# Reviewing a minibinder against a secreted Actinomycetes protein

The site on this secreted protein from Actinomycetes posed a problem of mixed chemistry. Its strands presented aromatic and aliphatic side chains among charged residues and exposed backbone groups, so a binder had to cover nonpolar surface while satisfying the polar groups beside it.

Target sequence, possibly one domain of the protein: MSGLRARAALASATLLAAACVCAESVAQAAPPDWSGRYTVVTFASSKLGTSIAARQPEPDFSAQYTFSTSCAGTCVATAADGPAPTNPTVPQPSRYTWDGARWVFNYNWQWECFRGDDVPREFVPARSLVFYAPTPDGSMFGTWRTEILDGVCKGTVVMPVAAYPA

Starting minibinder, 78 residues: QEEEEQEDEIEIALKLMAKKLKAIKKKKKGGSSSSSSSSSSGNANFAPDGVTYITDSEPLLRKGYKLALDYILKLILQ

Computed backbone of the complex, before any changes:
């Protein structure tokens, strides 16, 4: 009696666990295909945060990129055919990994901290997370969050971003 | 906890975008506003080489605001 109950219980728990894993995979839905030409807009004039860099005025800007998605276990959208980062410490190319709901690019780099006129700038560690979430019309919304980890610029800068099919 | 902090930041960003849209509307109706000459042509940390700086932000800002609202609604309804 105890051996049969234990085997039945283990088999039932195993099947439920397998079913839960399968249901979780199906619940993530088919990944979107972030491929094609997009106008990527950074609403830098609407930035916020605790860093002095978040209070420095900056106009909104845009650039066009071609995205291509490759899925091999996970889906990665890679940006190409567009302007390169001015800060050379930003990793290239930008690779956005699908997390089940959003395209995410999370990276470490060096912030070039402006400390005032006639003061040498200072490179300090920074970490950024950029995401883009799809919307029904094919446009995407997200944020570009940067945490500056040290120095006078220490703090956060957050900017709304969007990607529009070109 | 990170999602809650992210949602708060997006909500604050929405308020800032809405405030800017209202300010643009008043400017078009009411006359001049003060504008300061910025010595910055963009932040070298954010703006890539050769980007297009946007001088009339209202159409893109209005569309971006709608996308942000739609995103927040999705999070609430989950």
């Amino acid at each position: 009696m105890s051996g049969l109950r234990a085997r039945a219980a283990l088999a039932s728990a195993t099947l439920l666990a397998a079913a839960c894993v399968c249901a979780e995979s199906v619940a993530q839905a088919a990944p979107p295909d972030w491929s094609g030409r997009y106008t990527v807009v950074t609403f830098a004039s609407s930035k916020l945060g605790t860093s002095i860099a978040a209070r420095q005025p900056e106009p909104d800007f845009s650039a066009q990129y071609t995205f291509s998605t490759s899925c091999a276990g996970t889906c990665v959208a890679t940006a190409a055919d567009g302007p390169a980062p001015t800060n050379p410490t930003v990793p290239q190319p930008s690779r956005y990994t699908w997390d089940g709901a959003r395209w995410v690019f999370n990276y470490n780099w060096q912030w070039e901290c402006f400390r005032g006129d006639d003061v040498p700038r200072e490179f300090v560690p920074a970490r950024s997370l950029v995401f883009y979430a799809p919307t029904p019309d094919g446009s995407m919304f997200g944020t570009w969050r940067t945490e500056i980890l040290d120095g006078v610029c220490k703090g956060t800068v957050v900017m709304p971003v969007a990607a529009y099919p070109a | 906890q990170e999602e809650e902090e992210q949602e708060d930041e997006i909500e604050i960003a929405l308020k800032l975008m809405a405030k800017k849209l209202k300010a643009i509307k008043k400017k078009k109706k009411g006359g001049s506003s003060s504008s300061s000459s910025s010595s910055s042509s963009g932040n070298a940390n954010f703006a890539p080489d050769g980007v297009t700086y946007i001088t009339d932000s209202e159409p893109l800002l209005r569309k971006g605001y709608k996308l942000a609202l739609d995103y927040i609604l999705k999070l609430i309804l989950q």

The binder met the target with two helices and the long loop between them. All structures and effects described here came from comparing computed models, and none was measured. Each variant was made from the reference, meaning the best design up to that point.

## Q6I, I10V and N45Q

In the binder's first helix, Gln6 hydrogen-bonded to target Arg102 and touched Phe131, while Ile10 lay against target Phe131 and Phe141. Binder loop residue Asn45 hydrogen-bonded to target Asn87 and the Glu112 backbone, beside Trp109 and Trp111.

Together, the substitutions were predicted to diminish binding and were dropped. Val10 kept both aromatic partners, but Ile6 lost the bond to target Arg102, and Gln45 lost target Asn87 and Trp109. The missing hydrogen bonds may explain the decline, though no substitution was isolated.

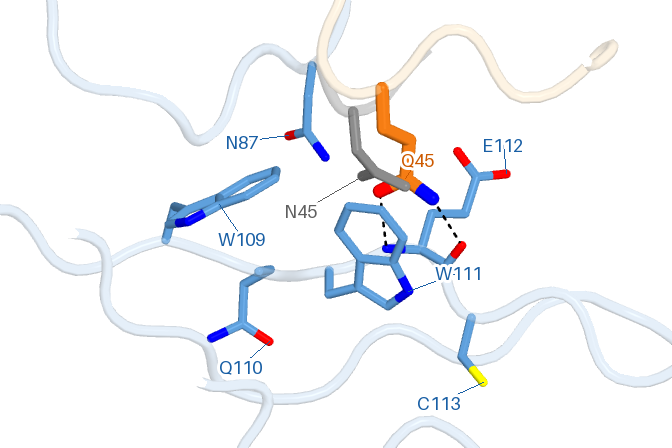
N45Q is shown near target Asn87, Trp109, Trp111 and Glu112, with the old side chain gray, the new one orange and target residues blue. Throughout, dashed lines are the polar contacts of just the one model drawn; the text counts only contacts that most of the models share.

## N43S and L67E

Binder Asn43, in the loop, made a backbone hydrogen bond to target Glu58. Leu67, in the second helix, rested on target Thr135, Ser139, Phe141 and Tyr164.

Computed binding went down, and the reference stood. Ser43 only grazed the target, while Glu67 left the aromatic rings and sat near target Asp137. Charge repulsion, reduced nonpolar cover and the lost loop bond could each have contributed.

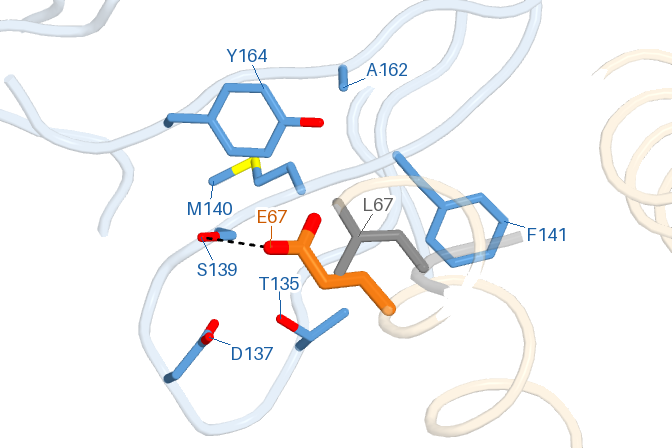
L67E is shown with target Thr135, Asp137, Ser139, Phe141 and Tyr164.

## Y71L

Tyr71, in the binder's second helix, contacted target Phe131, Ala133 and Phe141.

Predicted affinity increased, and Y71L entered the reference. Leucine gave up target Phe131, but binder Ala13 and Met17 now reached target Phe141, and binder Glu9 hydrogen-bonded to target Thr143. The smaller side chain probably let the first helix settle closer to the strands.

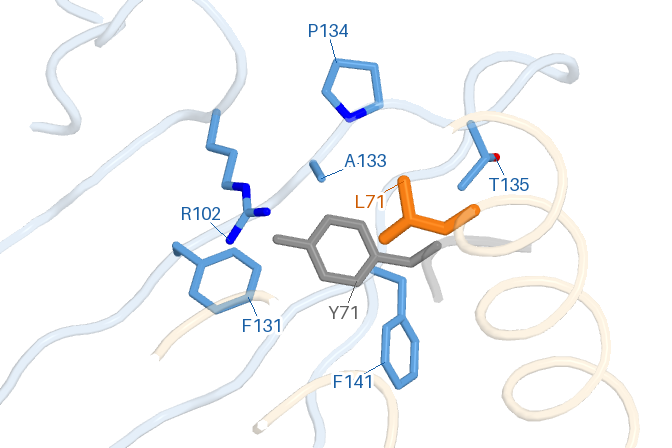
Y71L is shown beside target Phe131, Ala133 and Phe141.

## S32K

Ser32 lay in the serine-rich part of the binder loop, without a lasting target partner.

Computed binding stayed about level, so serine was kept. Lysine found no partner either, as might be expected of a position facing solvent.

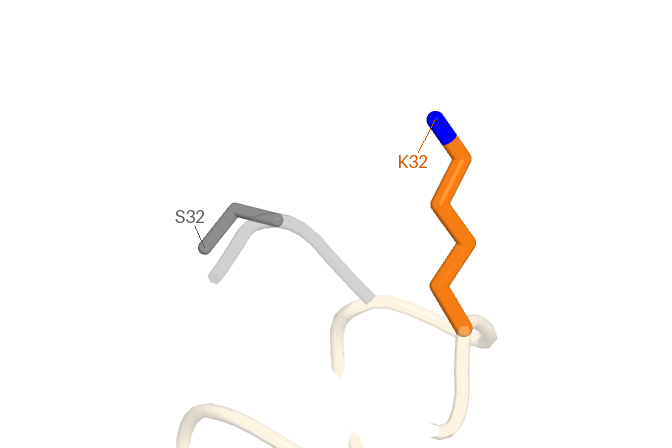
S32K is shown with the old binder laid onto the new pose and no target residue near enough to draw.

## D49N

Binder loop residue Asp49 hydrogen-bonded to target Thr86 and paired its backbone with that of target Ala84.

The substitution left predicted affinity essentially unchanged and was not adopted. Asn49 preserved these interactions, which suggested that they did not need a negative charge. Added backbone bonds from binder Asn43 and Ala44 brought no evident benefit.

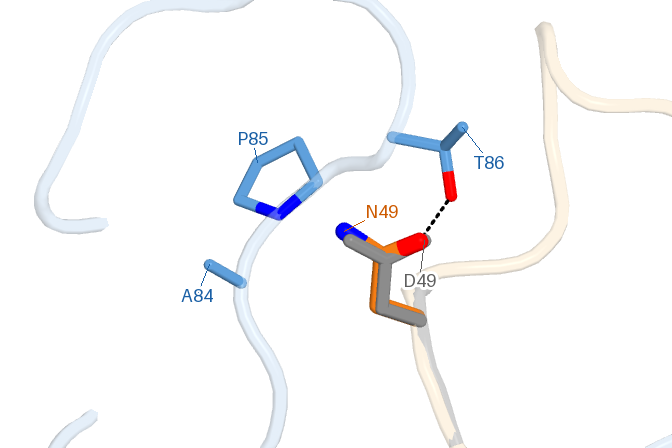
D49N is shown alongside target Ala84, Pro85 and Thr86.

## L16V and G64A

Leu16, in the binder's first helix, touched target Ser46 and Leu48. Gly64, in the second, offered only a backbone hydrogen bond to target Tyr164.

The pair was predicted to boost binding, and both were carried forward. Val16 retained the same partners, while Ala64 kept its bond and added contact with target Phe43 and Phe141. Its methyl group plausibly filled a gap between the rings, and alanine also favors helices more than glycine does, but neither substitution was tried alone.

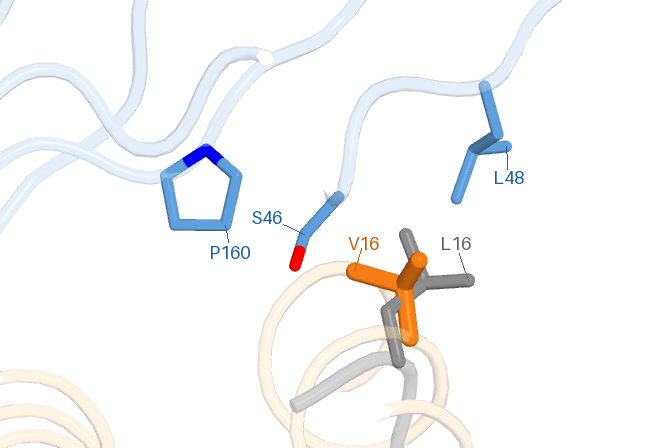
L16V is shown with target Ser46, Leu48 and Pro160.

## S36I

Ser36, another binder loop serine, made no persistent contact with the target.

Predicted affinity hardly moved, and the reference was retained. Isoleucine also stayed unengaged, so a nonpolar side chain was apparently not enough to anchor this stretch.

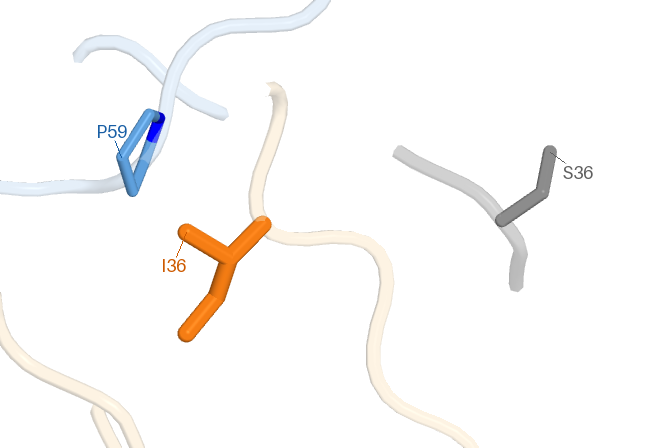
S36I is shown near target Pro59, with the old binder laid onto the new pose.

## F46E

Binder loop residue Phe46 sat among target Phe61, Trp111, Trp144, Val157 and Met159, and also touched Glu58.

Glutamate was expected to reduce affinity and was not kept. It remained in the pocket but lost target Val157 and brought its charge close to target Glu58. Burying a carboxylate among nonpolar groups, next to another acid, was the likely cost.

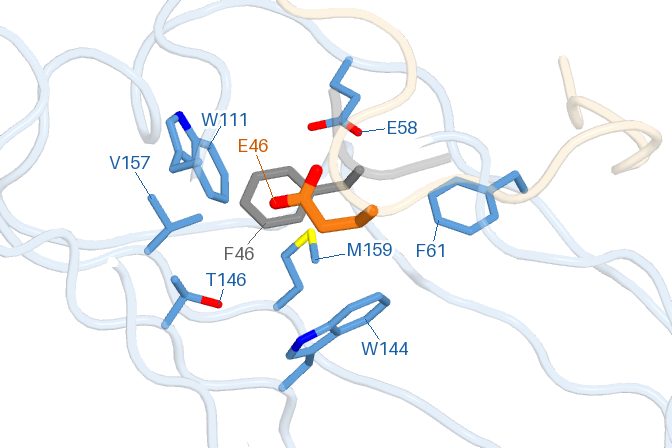
F46E is shown amid target Glu58, Phe61, Trp111, Trp144, Val157 and Met159.

## V16A, A47K and V51I

Binder Val16 contacted target Ser46 and Leu48, while Ala47 and Val51 in the binder loop both leaned on target Phe61.

Computed binding went down sharply, and all three were discarded. Ala16 kept only target Leu48. Lys47 and Ile51 still met target Phe61, and Ile51 also reached Pro83, but binder Ser57 lost its hydrogen bond to target Asp60. Larger side chains may have displaced the loop, although the contacts did not clearly explain so large a drop.

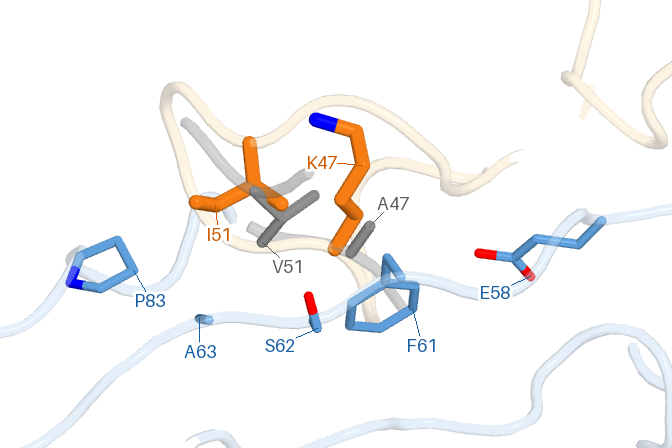
V51I and A47K are shown with target Glu58, Phe61, Ser62 and Pro83.

## G42R

Gly42 came just before the binder loop's contacting segment and had no stable partner on the target.

With arginine there, computed binding was much the same, so glycine remained. The long cationic side chain formed no lasting interaction, which probably explained the indifference.

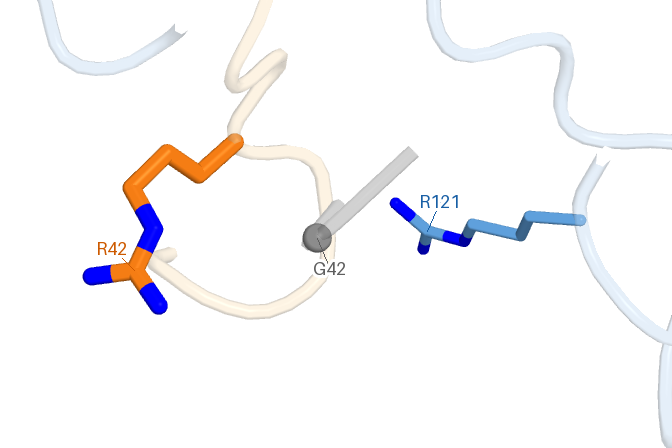
G42R is shown near target Arg121.

## K20R

Lys20, in the binder's first helix, only brushed target Ser45 and Ser46.

Predicted affinity held roughly steady, and lysine stayed. Arg20 nevertheless lay against both serines, hydrogen-bonded to target Ser46 and formed a salt bridge with target Asp60. The cost of removing water from these groups may have offset the new contacts.

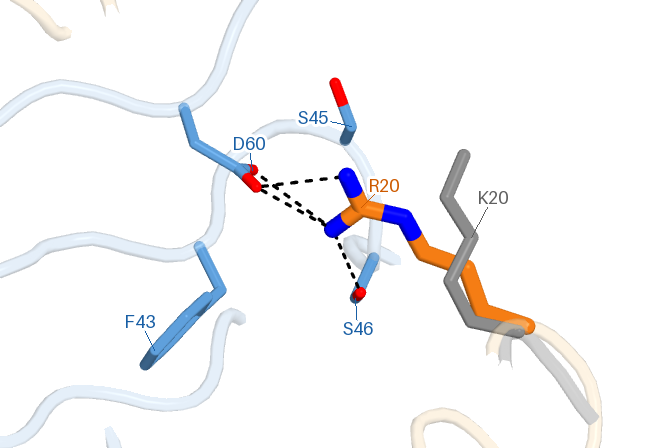
K20R is shown beside target Ser45, Ser46 and Asp60.

## L67P

In the reference, binder Leu67 covered target Thr135, Ser139 and Phe141 from within the second helix.

Proline was predicted to diminish binding greatly and was rejected. It touched only target Thr135, and binder Ala64 and Leu71 both lost target Phe141. Lacking a backbone amide hydrogen, proline probably distorted the helix and moved its neighbors as well.

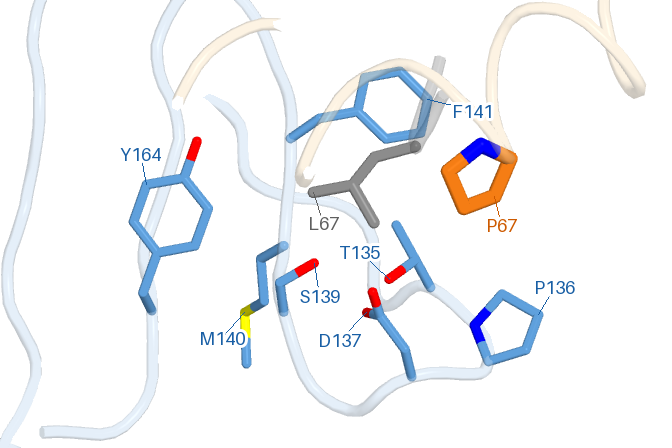
L67P is shown with target Thr135, Ser139, Phe141 and Tyr164.

## Q1M, E9L and D49Q

Gln1, at the binder's N terminus, had no regular target contact. Glu9, in the first helix, touched target Phe131, hydrogen-bonded to Thr143 and formed a salt bridge with Arg145. In this reference, binder Asp49 simply rested on target Thr86.

The combination was expected to enhance affinity and became the reference. Met1 lay against target Arg102, Val104, Leu129 and Phe131, with backbone hydrogen bonds to Asp99 and Arg102. Leu9 traded the polar bonds for packing against target Phe131, Thr143, Arg145 and Val158, and Gln49 made backbone bonds to target Ala84 and Thr86. Broader nonpolar cover around target Phe131 was a plausible cause, but the credit could not be divided.

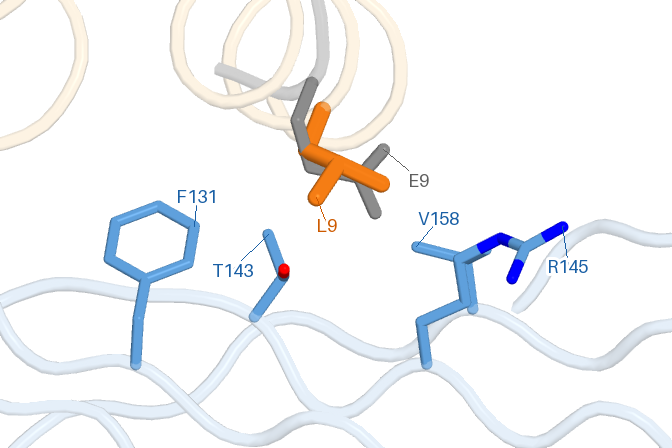
E9L is shown with target Phe131, Thr143, Arg145 and Val158.

## V16A and S40K

Binder Val16 now touched target Ser46, Leu48 and Pro160, while Ser40 in the binder loop skimmed target Pro57 and Pro59.

No appreciable change in computed binding followed, and neither substitution was retained. Ala16 lost target Pro160, Lys40 had no consistent partner, and binder Lys15 picked up target Leu48. This tolerance of alanine suggested that the earlier steep decline involving V16A owed more to A47K, V51I or both, although the reference had since changed.

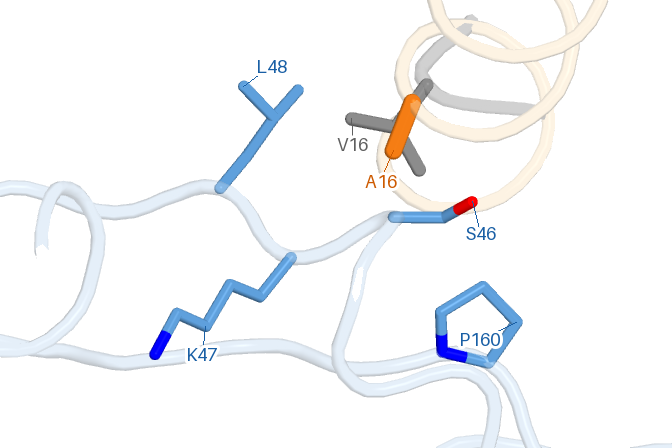
V16A is shown beside target Ser46, Leu48 and Pro160.

## L9E, G42R and K63R

Binder Leu9 lay across target Phe131, Thr143, Arg145 and Val158. Binder Gly42 lightly touched target Glu58 and Pro59, and Lys63, in the second helix, leaned on target Tyr164.

Predicted affinity decreased, leaving the reference in place. Glu9 recovered its polar bonds but lost target Val158, and binder Met1 lost its backbone hydrogen bonds. Arg63 kept target Tyr164, while Arg42 only grazed target Arg121. Because G42R alone had been neutral and K63R preserved its contact, L9E was the likeliest cause, though it was not isolated.

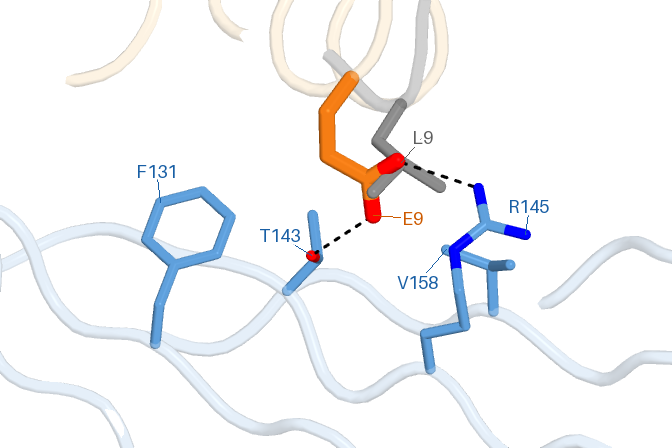
L9E is shown among target Phe131, Thr143, Arg145 and Val158.

## The design with Q1M, E9L, L16V, D49Q, G64A and Y71L

The best design overall carried these six substitutions. Its predicted binding was far stronger than that of the start, and its interface was modelled with confidence.

Final sequence: MEEEEQEDLIEIALKVMAKKLKAIKKKKKGGSSSSSSSSSSGNANFAPQGVTYITDSEPLLRKAYKLALDLILKLILQ

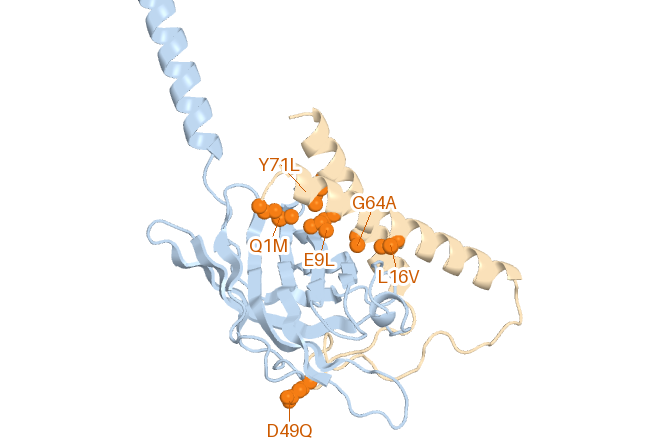
The final complex is shown with the target pale blue, the binder pale orange and the side chains that differ from the start as orange spheres.

## What the predictions favored

On the binder's helices, the predictions favored nonpolar side chains of moderate size. Ala64, Leu67 and Leu71 surrounded target Phe141, with leucine preferred over tyrosine at position 71. Binder Met1 and Leu9 covered the surface around target Phe131, beside the hydrogen bond from binder Gln6 to target Arg102. Support for positions 1, 6, 9 and 64 came only from combined substitutions.

In the binder loop, the favored arrangement placed aromatic Phe46 in the pocket formed by target Phe61, Trp111 and Trp144. It also kept the short amide of Asn45, compact residues at 47 and 51, and backbone pairing with target Asp60, Ser62 and Ala84. Binder position 49 accepted neutral amides, and the substitutions tried at 32, 36, 40 and 42 offered no evident gain.

The predictions argued against an acid at binder position 46 and proline at 67, and less directly against glutamate at 9 or 67 and added bulk at 47 and 51 together. Designs that gained a salt bridge, through Arg20 or Glu9, showed no increase in computed binding, whereas every improved design had extended its nonpolar contact with the target's strands.